# Single replacements in a nanobody directed at an EfeO-type cupredoxin-like protein

The target is an EfeO-type cupredoxin-like domain-containing protein from the Terrabacteria group.

Target sequence, possibly a single domain of the protein: MEETAENVAFTQTSLTAPAGQGFAIQFANKDSGTQHNIEIKKPDGSDAFKGEIFAGPGERTYSVPPLAAGTYPFVCTVHPTSMMGTLTVK

Starting nanobody (VHH), numbered sequentially along the chain: DVQLVESGGGLVQAGGSLRVSCAASGRTISVMTVGWFRQAPGKEREFVAAIFFFFGNTYYADSVKGRFTISRDSAKNTVYLQMNSLKPEDTAVYYCAASELYDRREVRSEEFYDYWGQGTQVTVSS

Modelled complex:
């Protein structure tokens, strides 16, 4: 699946992944000189996955381990109040 | 799925305060966006306030900023709307709504919300 950071925002705020299978996120950071990542939260507030933080422009492939079915908030660790979305695992 | 039940509506004099509640059952709303909308007689339903339950971000219609406060209680699976300095123009049925998504660009849109309560009447007398 693909995700992009641009203008200090995720271009997709709703992502879907299959339950019980590991998956890759192709993450593009288009913000030159600005650090971004993808951090996926469990509903209890703990991390399900935390991708490497890196400055744009650039790309990273994040290998996310299998997740149980459910709803997972995701955020940029560097911009947690403005960059967020929802990963639906089903 | 998730059922939303509003409570706490009633009759209040202008300048008074009232707190309405939105209790959720079936599923936790701890990872949802919860919004309040209102509909006065003869008017379209309009946005009042929203909260990203997990993250805590809040959003308000201009007409209620500074007077209304939206808050959450994860232990009770409940969202509150504290309404202060009430005006006759605030008279409406207040609806609680929920969405499984977080998108600050969409929180004011009725179409963003998939789950709706039955509403609670708030009447502000002059």
């Amino acid at each position: 699946m693909e995700e992009t950071a641009e203008n200090v925002a995720f271009t997709q705020t709703s992502l879907t992944a299959p339950a019980g299978q590991g998956f890759a996120i192709q993450f593009a950071n288009k913000d030159s000189g600005t650090q971004h990542n993808i951090e996926i939260k469990k509903p209890d507030g703990s991390d399900a996955f935390k991708g490497e933080i890196f400055a744009g422009p650039g790309e990273r492939t994040y290998s996310v381990p299998p997740l149980a079915a459910g709803t997972y908030p995701f955020v940029c660790t560097v911009h947690p109040t403005s960059m967020m979305g929802t990963l639906t695992v089903k | 799925d998730v059922q939303l039940v509003e409570s706490g509506g009633g009759l209040v004099q202008a300048g008074g305060s009232l707190r309405v509640s939105c209790a959720a059952s079936g599923r936790t709303i701890s990872v949802m966006t919860v919004g309040w909308f209102r509909q006065a007689p003869g008017k379209e339903r309009e946005f009042v306030a929203a909260i990203f339950f997990f993250f805590g971000n809040t959003y308000y219609a201009d007409s209620v900023k500074g007077r209304f406060t939206i808050s959450r209680d994860s232990a009770k699976n409940t969202v509150y709307l504290q309404m202060n300095s009430l005006k006759p123009e605030d008279t409406a049925v207040y609806y609680c709504a929920a969405s499984e998504l977080y998108d600050r660009r969409e929180v004011r849109s009725e179409e963003f919300y998939d789950y709706w309560g039955q509403g609670t009447q708030v009447t502000v007398s002059s």

All structures and binding outcomes here are computed predictions, not measurements.

## Trial 1: Tyr102Ile

Tyr102Ile, in the binder's CDR3 loop, ranks far better than the start and becomes the working design. The starting nanobody cannot be placed reliably on the target, whereas Ile102 rests against target Pro73 and Gly85 and forms a backbone hydrogen bond to target Thr86. A compact, nonpolar side chain probably suits this proline and glycine surface better than a large phenol ring does.

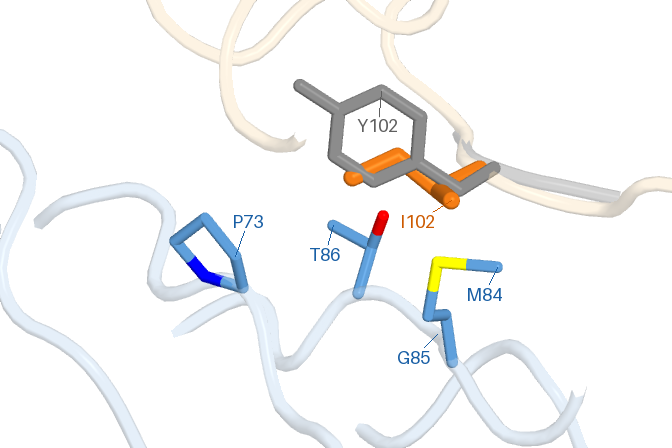
Tyr102Ile, with the old side chain in gray, the new one in orange, and target Pro73, Met84, Gly85 and Thr86 in blue. Only one of the repeated predictions is pictured each time, with dashes for its possible hydrogen bonds; the text follows the consensus of the predictions, so the two can differ.

## Trial 2: Phe54Tyr

Phe54Tyr, in CDR2, ranks worse than the working design, so Phe54 stays. Both rings lie against target Lys41, Pro43, Gly45 and Pro73, and tyrosine adds hydrogen bonds to the backbone of target Lys42 and Gly45. The contacts alone do not explain the loss. One possibility is that the new bonds fail to repay the cost of stripping water from the hydroxyl.

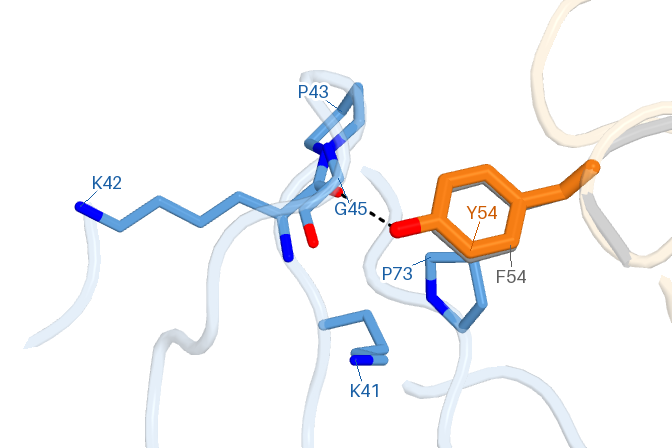
Phe54Tyr beside target Lys41, Lys42, Pro43, Gly45 and Pro73.

## Trial 3: Val31Thr

The calculation favors Val31Thr, in CDR1, and the replacement joins Ile102 in the working design. Valine contacts target Pro43, Thr71 and Pro73, while threonine keeps the prolines and gives up Thr71. The two side chains have nearly the same shape, with a hydroxyl in place of a methyl, so this spot may prefer less nonpolar bulk near Thr71.

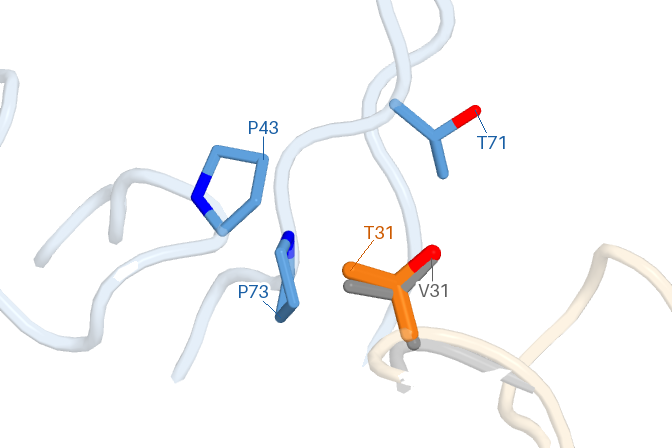
Val31Thr with target Pro43, Thr71 and Pro73.

## Trial 4: Ile102Leu

Ile102Leu is predicted to diminish binding, and isoleucine is retained. Leucine preserves both the packing against target Pro73 and Gly85 and the backbone hydrogen bond to Thr86, so no lost partner accounts for the result. Isoleucine branches closer to the backbone than its isomer does, which may give a snugger fit or a steadier loop.

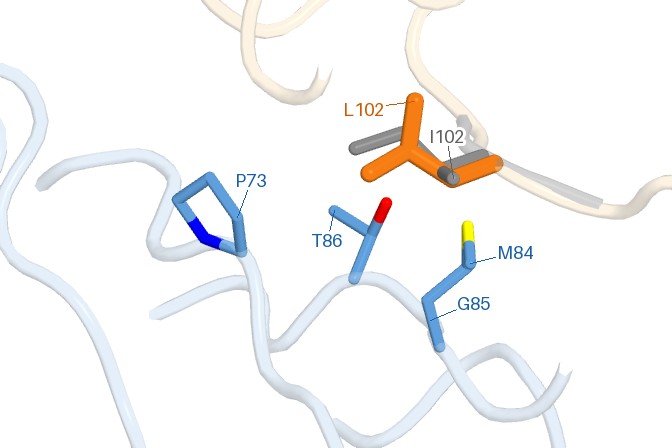
Ile102Leu near target Pro73, Met84, Gly85 and Thr86.

## Trial 5: Phe52Gly

With Phe52Gly, in CDR2, the nanobody ranks far worse, so Phe52 remains. Its ring lies against target Met84, while the glycine variant has no dependable placement on the target. Aromatic rings pair well with methionine's sulfur-containing side chain. Glycine removes that surface and makes the backbone more flexible, and either effect could contribute.

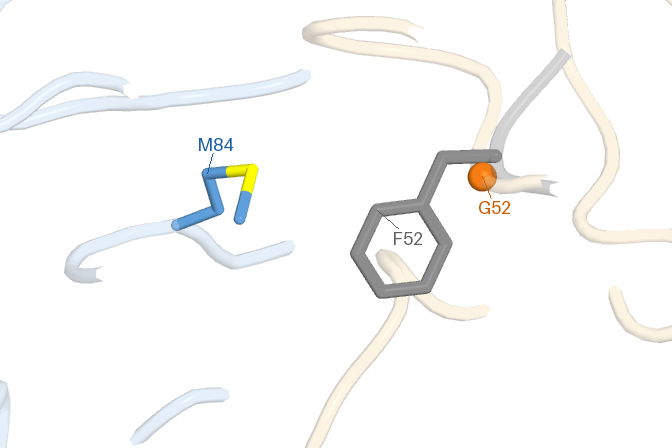
Phe52Gly, with the variant laid onto the earlier design's pose, beside target Met84.

## Trial 6: Thr31Tyr

Thr31Tyr is strongly disfavored by the calculation and is dropped. Threonine sits against target Pro43 and Pro73, but with tyrosine the prediction no longer settles on a convincing complex. Although aromatic rings often stack well on proline, there is probably too little room for one here.

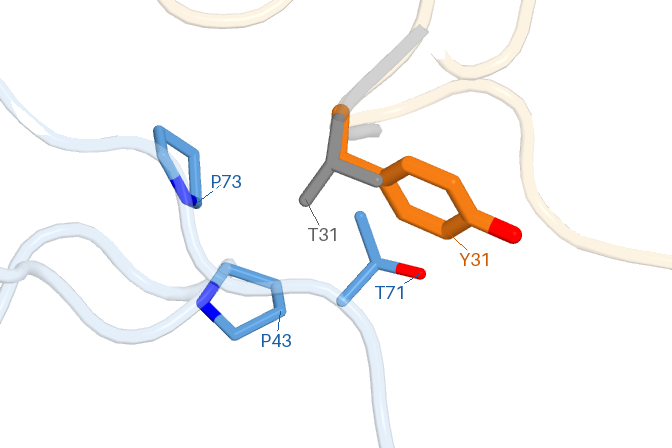
Thr31Tyr alongside target Pro43, Thr71 and Pro73.

## Trial 7: Thr31Ile

Thr31Ile ranks far worse, leaving Thr31 in the working design. Isoleucine keeps target Pro43 and Pro73 and reaches Thr71, as valine did. Both of these nonpolar residues fall behind threonine, which suggests that a small, partly polar side chain fits best. An added contact is not necessarily a helpful one.

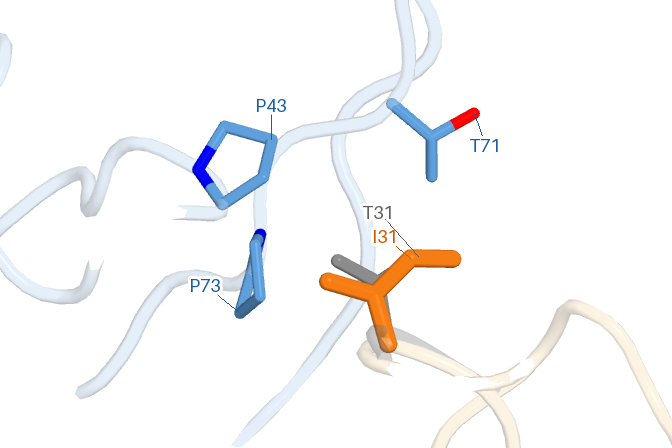
Thr31Ile with target Pro43, Thr71 and Pro73.

## Trial 8: Arg104His

The calculation disfavors Arg104His, in CDR3, so arginine stays. Arg104 lies against target Ser82 and hydrogen-bonds to its backbone, whereas histidine only grazes that residue. The shorter, stiffer side chain seems unable to bring a hydrogen-bonding group to the same spot on this target loop.

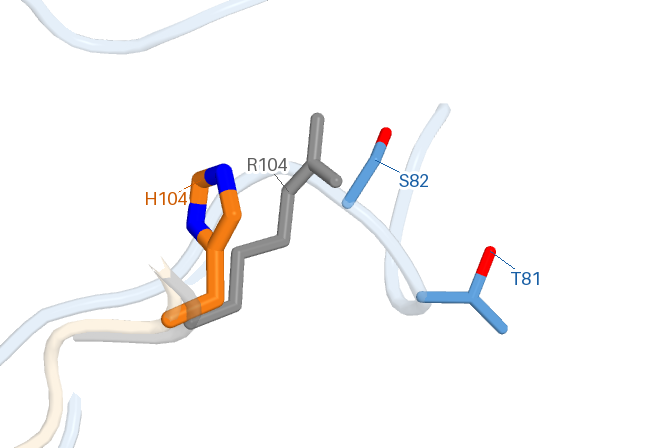
Arg104His next to target Thr81 and Ser82.

## Trial 9: Phe55Trp

Phe55Trp, in CDR2, is predicted to diminish binding sharply and is not kept. Phe55 covers a hydrophobic patch made of target Pro73, Val75 and Met84. With tryptophan, the nanobody's position on the target becomes uncertain. The larger double ring may not fit the space that phenylalanine occupies.

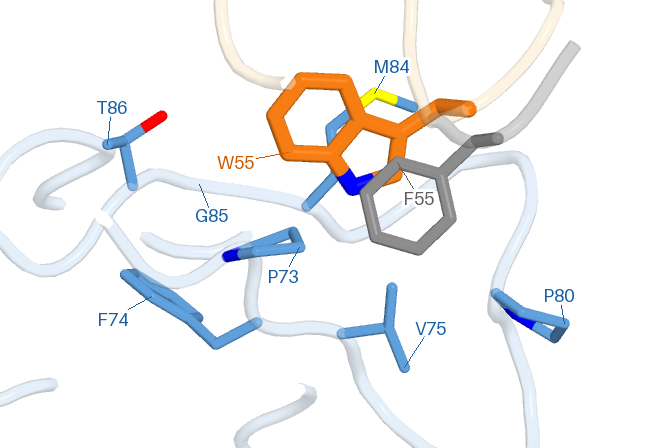
Phe55Trp among target Pro73, Phe74, Val75, Pro80, Met84, Gly85 and Thr86.

## Trial 10: Phe55Leu

The Phe55Leu variant ranks far worse, and the working design keeps phenylalanine. Where the ring meets target Pro73, Val75 and Met84, leucine yields no trustworthy model of the complex. Hydrophobicity alone appears insufficient, perhaps because a smaller, branched side chain cannot span the patch as a flat ring does.

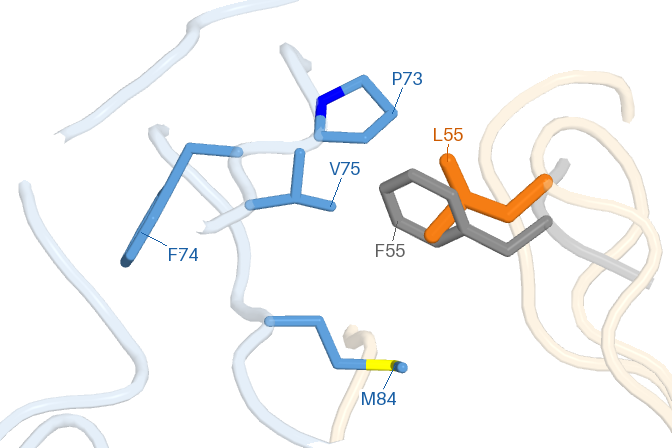
Phe55Leu with target Pro73, Phe74, Val75 and Met84.

## Trial 11: Arg104Gln

Arg104Gln leaves the ranking about the same and is not carried forward. Glutamine reproduces arginine's packing against target Ser82 and its hydrogen bond to that residue's backbone. Because glutamine is neutral, the result suggests that reach and hydrogen bonding matter more here than positive charge.

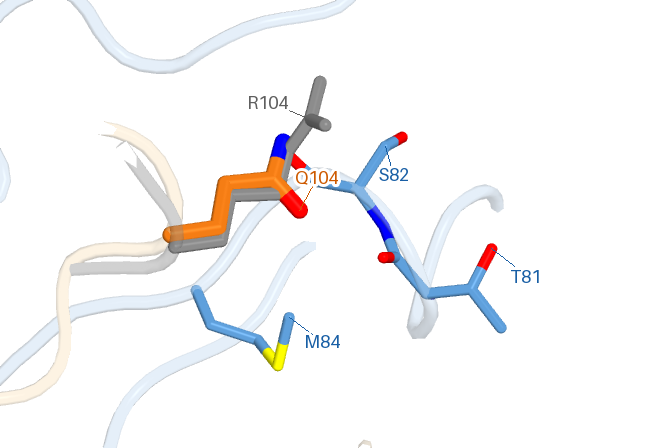
Arg104Gln near target Thr81, Ser82 and Met84.

## Trial 12: Arg104Ser

Arg104Ser ranks worse, so Arg104 again remains. The hydrogen bond and packing at target Ser82 disappear, and the binder's new serine finds no lasting partner on the target. Serine can donate a hydrogen bond but is presumably too short to deliver it. Like histidine, it loses both the bond and some predicted binding.

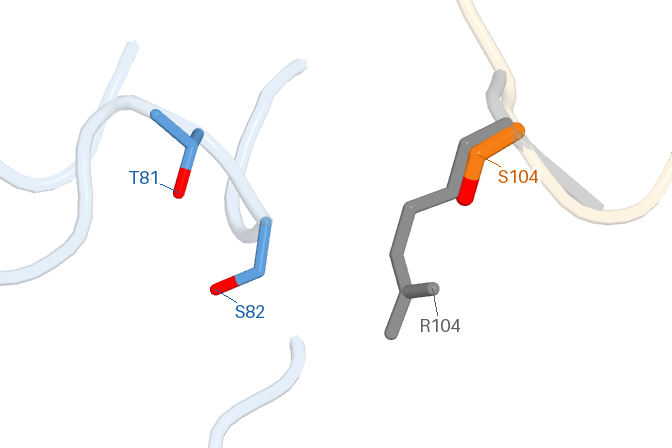
Arg104Ser beside target Thr81 and Ser82.

## Trial 13: Ser30Leu

The calculation strongly disfavors Ser30Leu, in CDR1, and serine is retained. Ser30 only brushes target Pro43, while leucine makes fuller contact with it, so the contacts do not explain the drop. The extra bulk might shift CDR1 and disturb the neighboring Thr31, but that is conjecture.

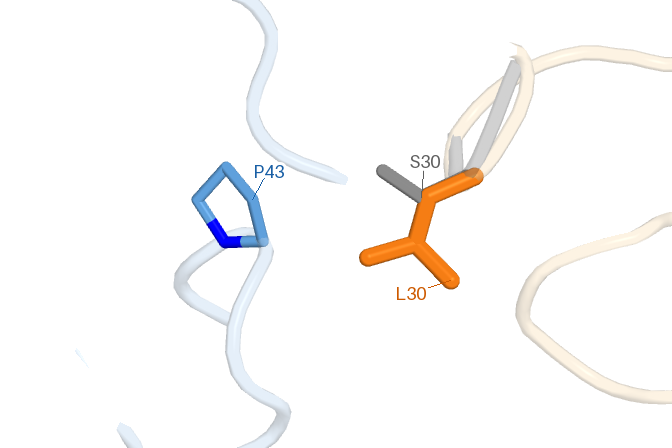
Ser30Leu next to target Pro43.

## Trial 14: Ile102Thr

Predicted binding is greatly diminished by Ile102Thr, which is set aside. Isoleucine contacts target Pro73, Gly85 and Thr86, but the threonine variant cannot be positioned with confidence. Threonine branches at the same point yet is smaller and more polar, so branching alone seems insufficient. The residue favored at binder position 31 is a poor match at 102, even though both positions face target Pro73.

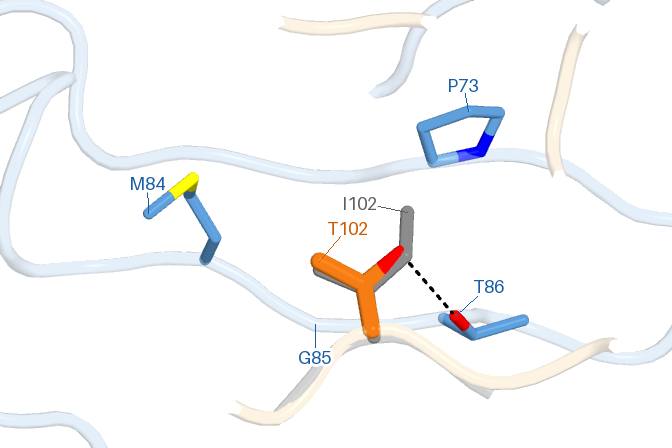
Ile102Thr with target Pro73, Met84, Gly85 and Thr86.

## Trial 15: Arg105Ile

Arg105Ile, in CDR3, ranks far worse, and the working design is unchanged. Arg105 makes only glancing contact with target Phe10 and Thr13. Isoleucine has no persistent contact with the target, although binder Arg104 gains one with target Met84. These small shifts do not account for so large a loss. Arginine may help shape CDR3, or simply suit its surroundings better than a hydrophobic residue does.

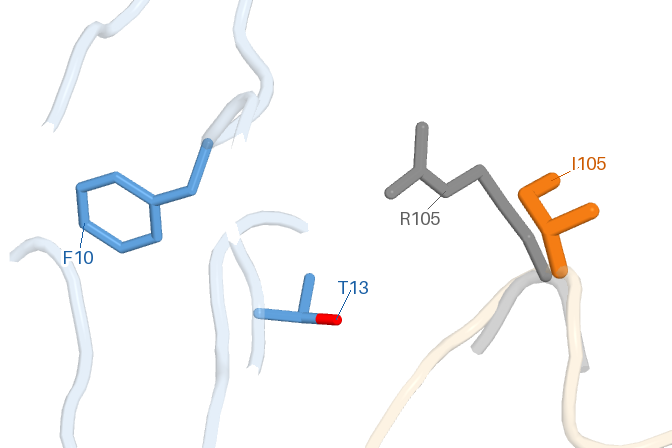
Arg105Ile near target Phe10 and Thr13.

## Trial 16: Phe55Tyr

Phe55Tyr is heavily disfavored by the calculation, so Phe55 stays. Adding just a hydroxyl to the ring that contacts target Pro73, Val75 and Met84 leaves the complex without a reliable predicted arrangement. The hydroxyl may crowd this nonpolar patch or be buried there without a partner. Together with tryptophan and leucine, it points to a site selective for size, shape and polarity.

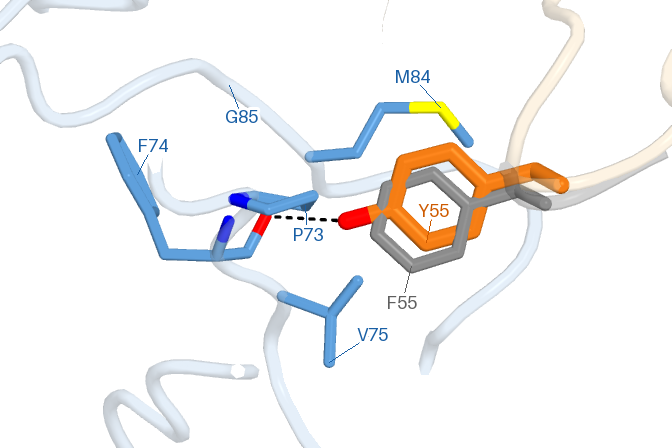
Phe55Tyr among target Pro73, Phe74, Val75, Met84 and Gly85.

## The final design: Val31Thr/Tyr102Ile

The best design overall carries Val31Thr/Tyr102Ile. It ranks far better than the start, and its interface is predicted with confidence.

Final sequence: DVQLVESGGGLVQAGGSLRVSCAASGRTISTMTVGWFRQAPGKEREFVAAIFFFFGNTYYADSVKGRFTISRDSAKNTVYLQMNSLKPEDTAVYYCAASELIDRREVRSEEFYDYWGQGTQVTVSS

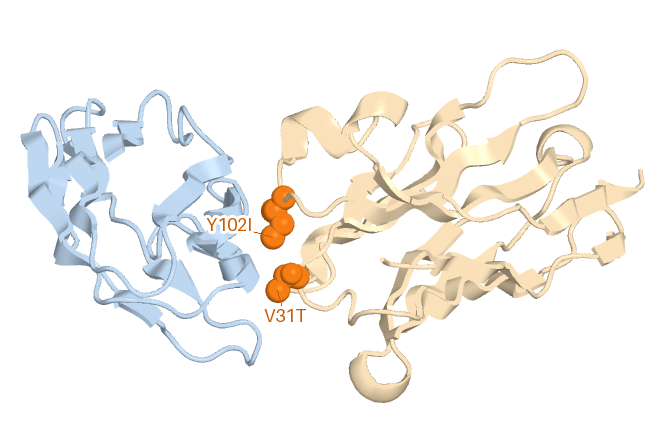
The whole final complex, with the target in pale blue, the binder in pale orange and the Val31Thr/Tyr102Ile side chains as orange spheres.

## What this target wants from a binder

The predictions favor closely fitted nonpolar side chains over target Pro73, Val75, Met84 and Gly85. At binder position 102, isoleucine is preferred, with a backbone hydrogen bond to target Thr86. Leucine ranks worse there, and threonine and tyrosine far worse. In CDR2, phenylalanine is favored over glycine at 52, over tyrosine at 54, and over tryptophan, leucine and tyrosine at 55.

Around this core, the calculation prefers polar residues. Small ones, Ser30 and Thr31, suit the approach to target Pro43. Position 104 favors a long, flexible hydrogen-bond donor, arginine or glutamine, that reaches the backbone of target Ser82. Binder Asn57, Leu101 and Asp103 also contact target Met84, Thr86 and Thr13, respectively, with Asp103 forming a hydrogen bond, but their preferences are untested.

The predictions argue against bulky hydrophobic residues at binder positions 30 and 31, hydroxyls on the rings at 54 and 55, shorter side chains such as serine or histidine at 104, and isoleucine in place of Arg105, however slight that arginine's contacts look.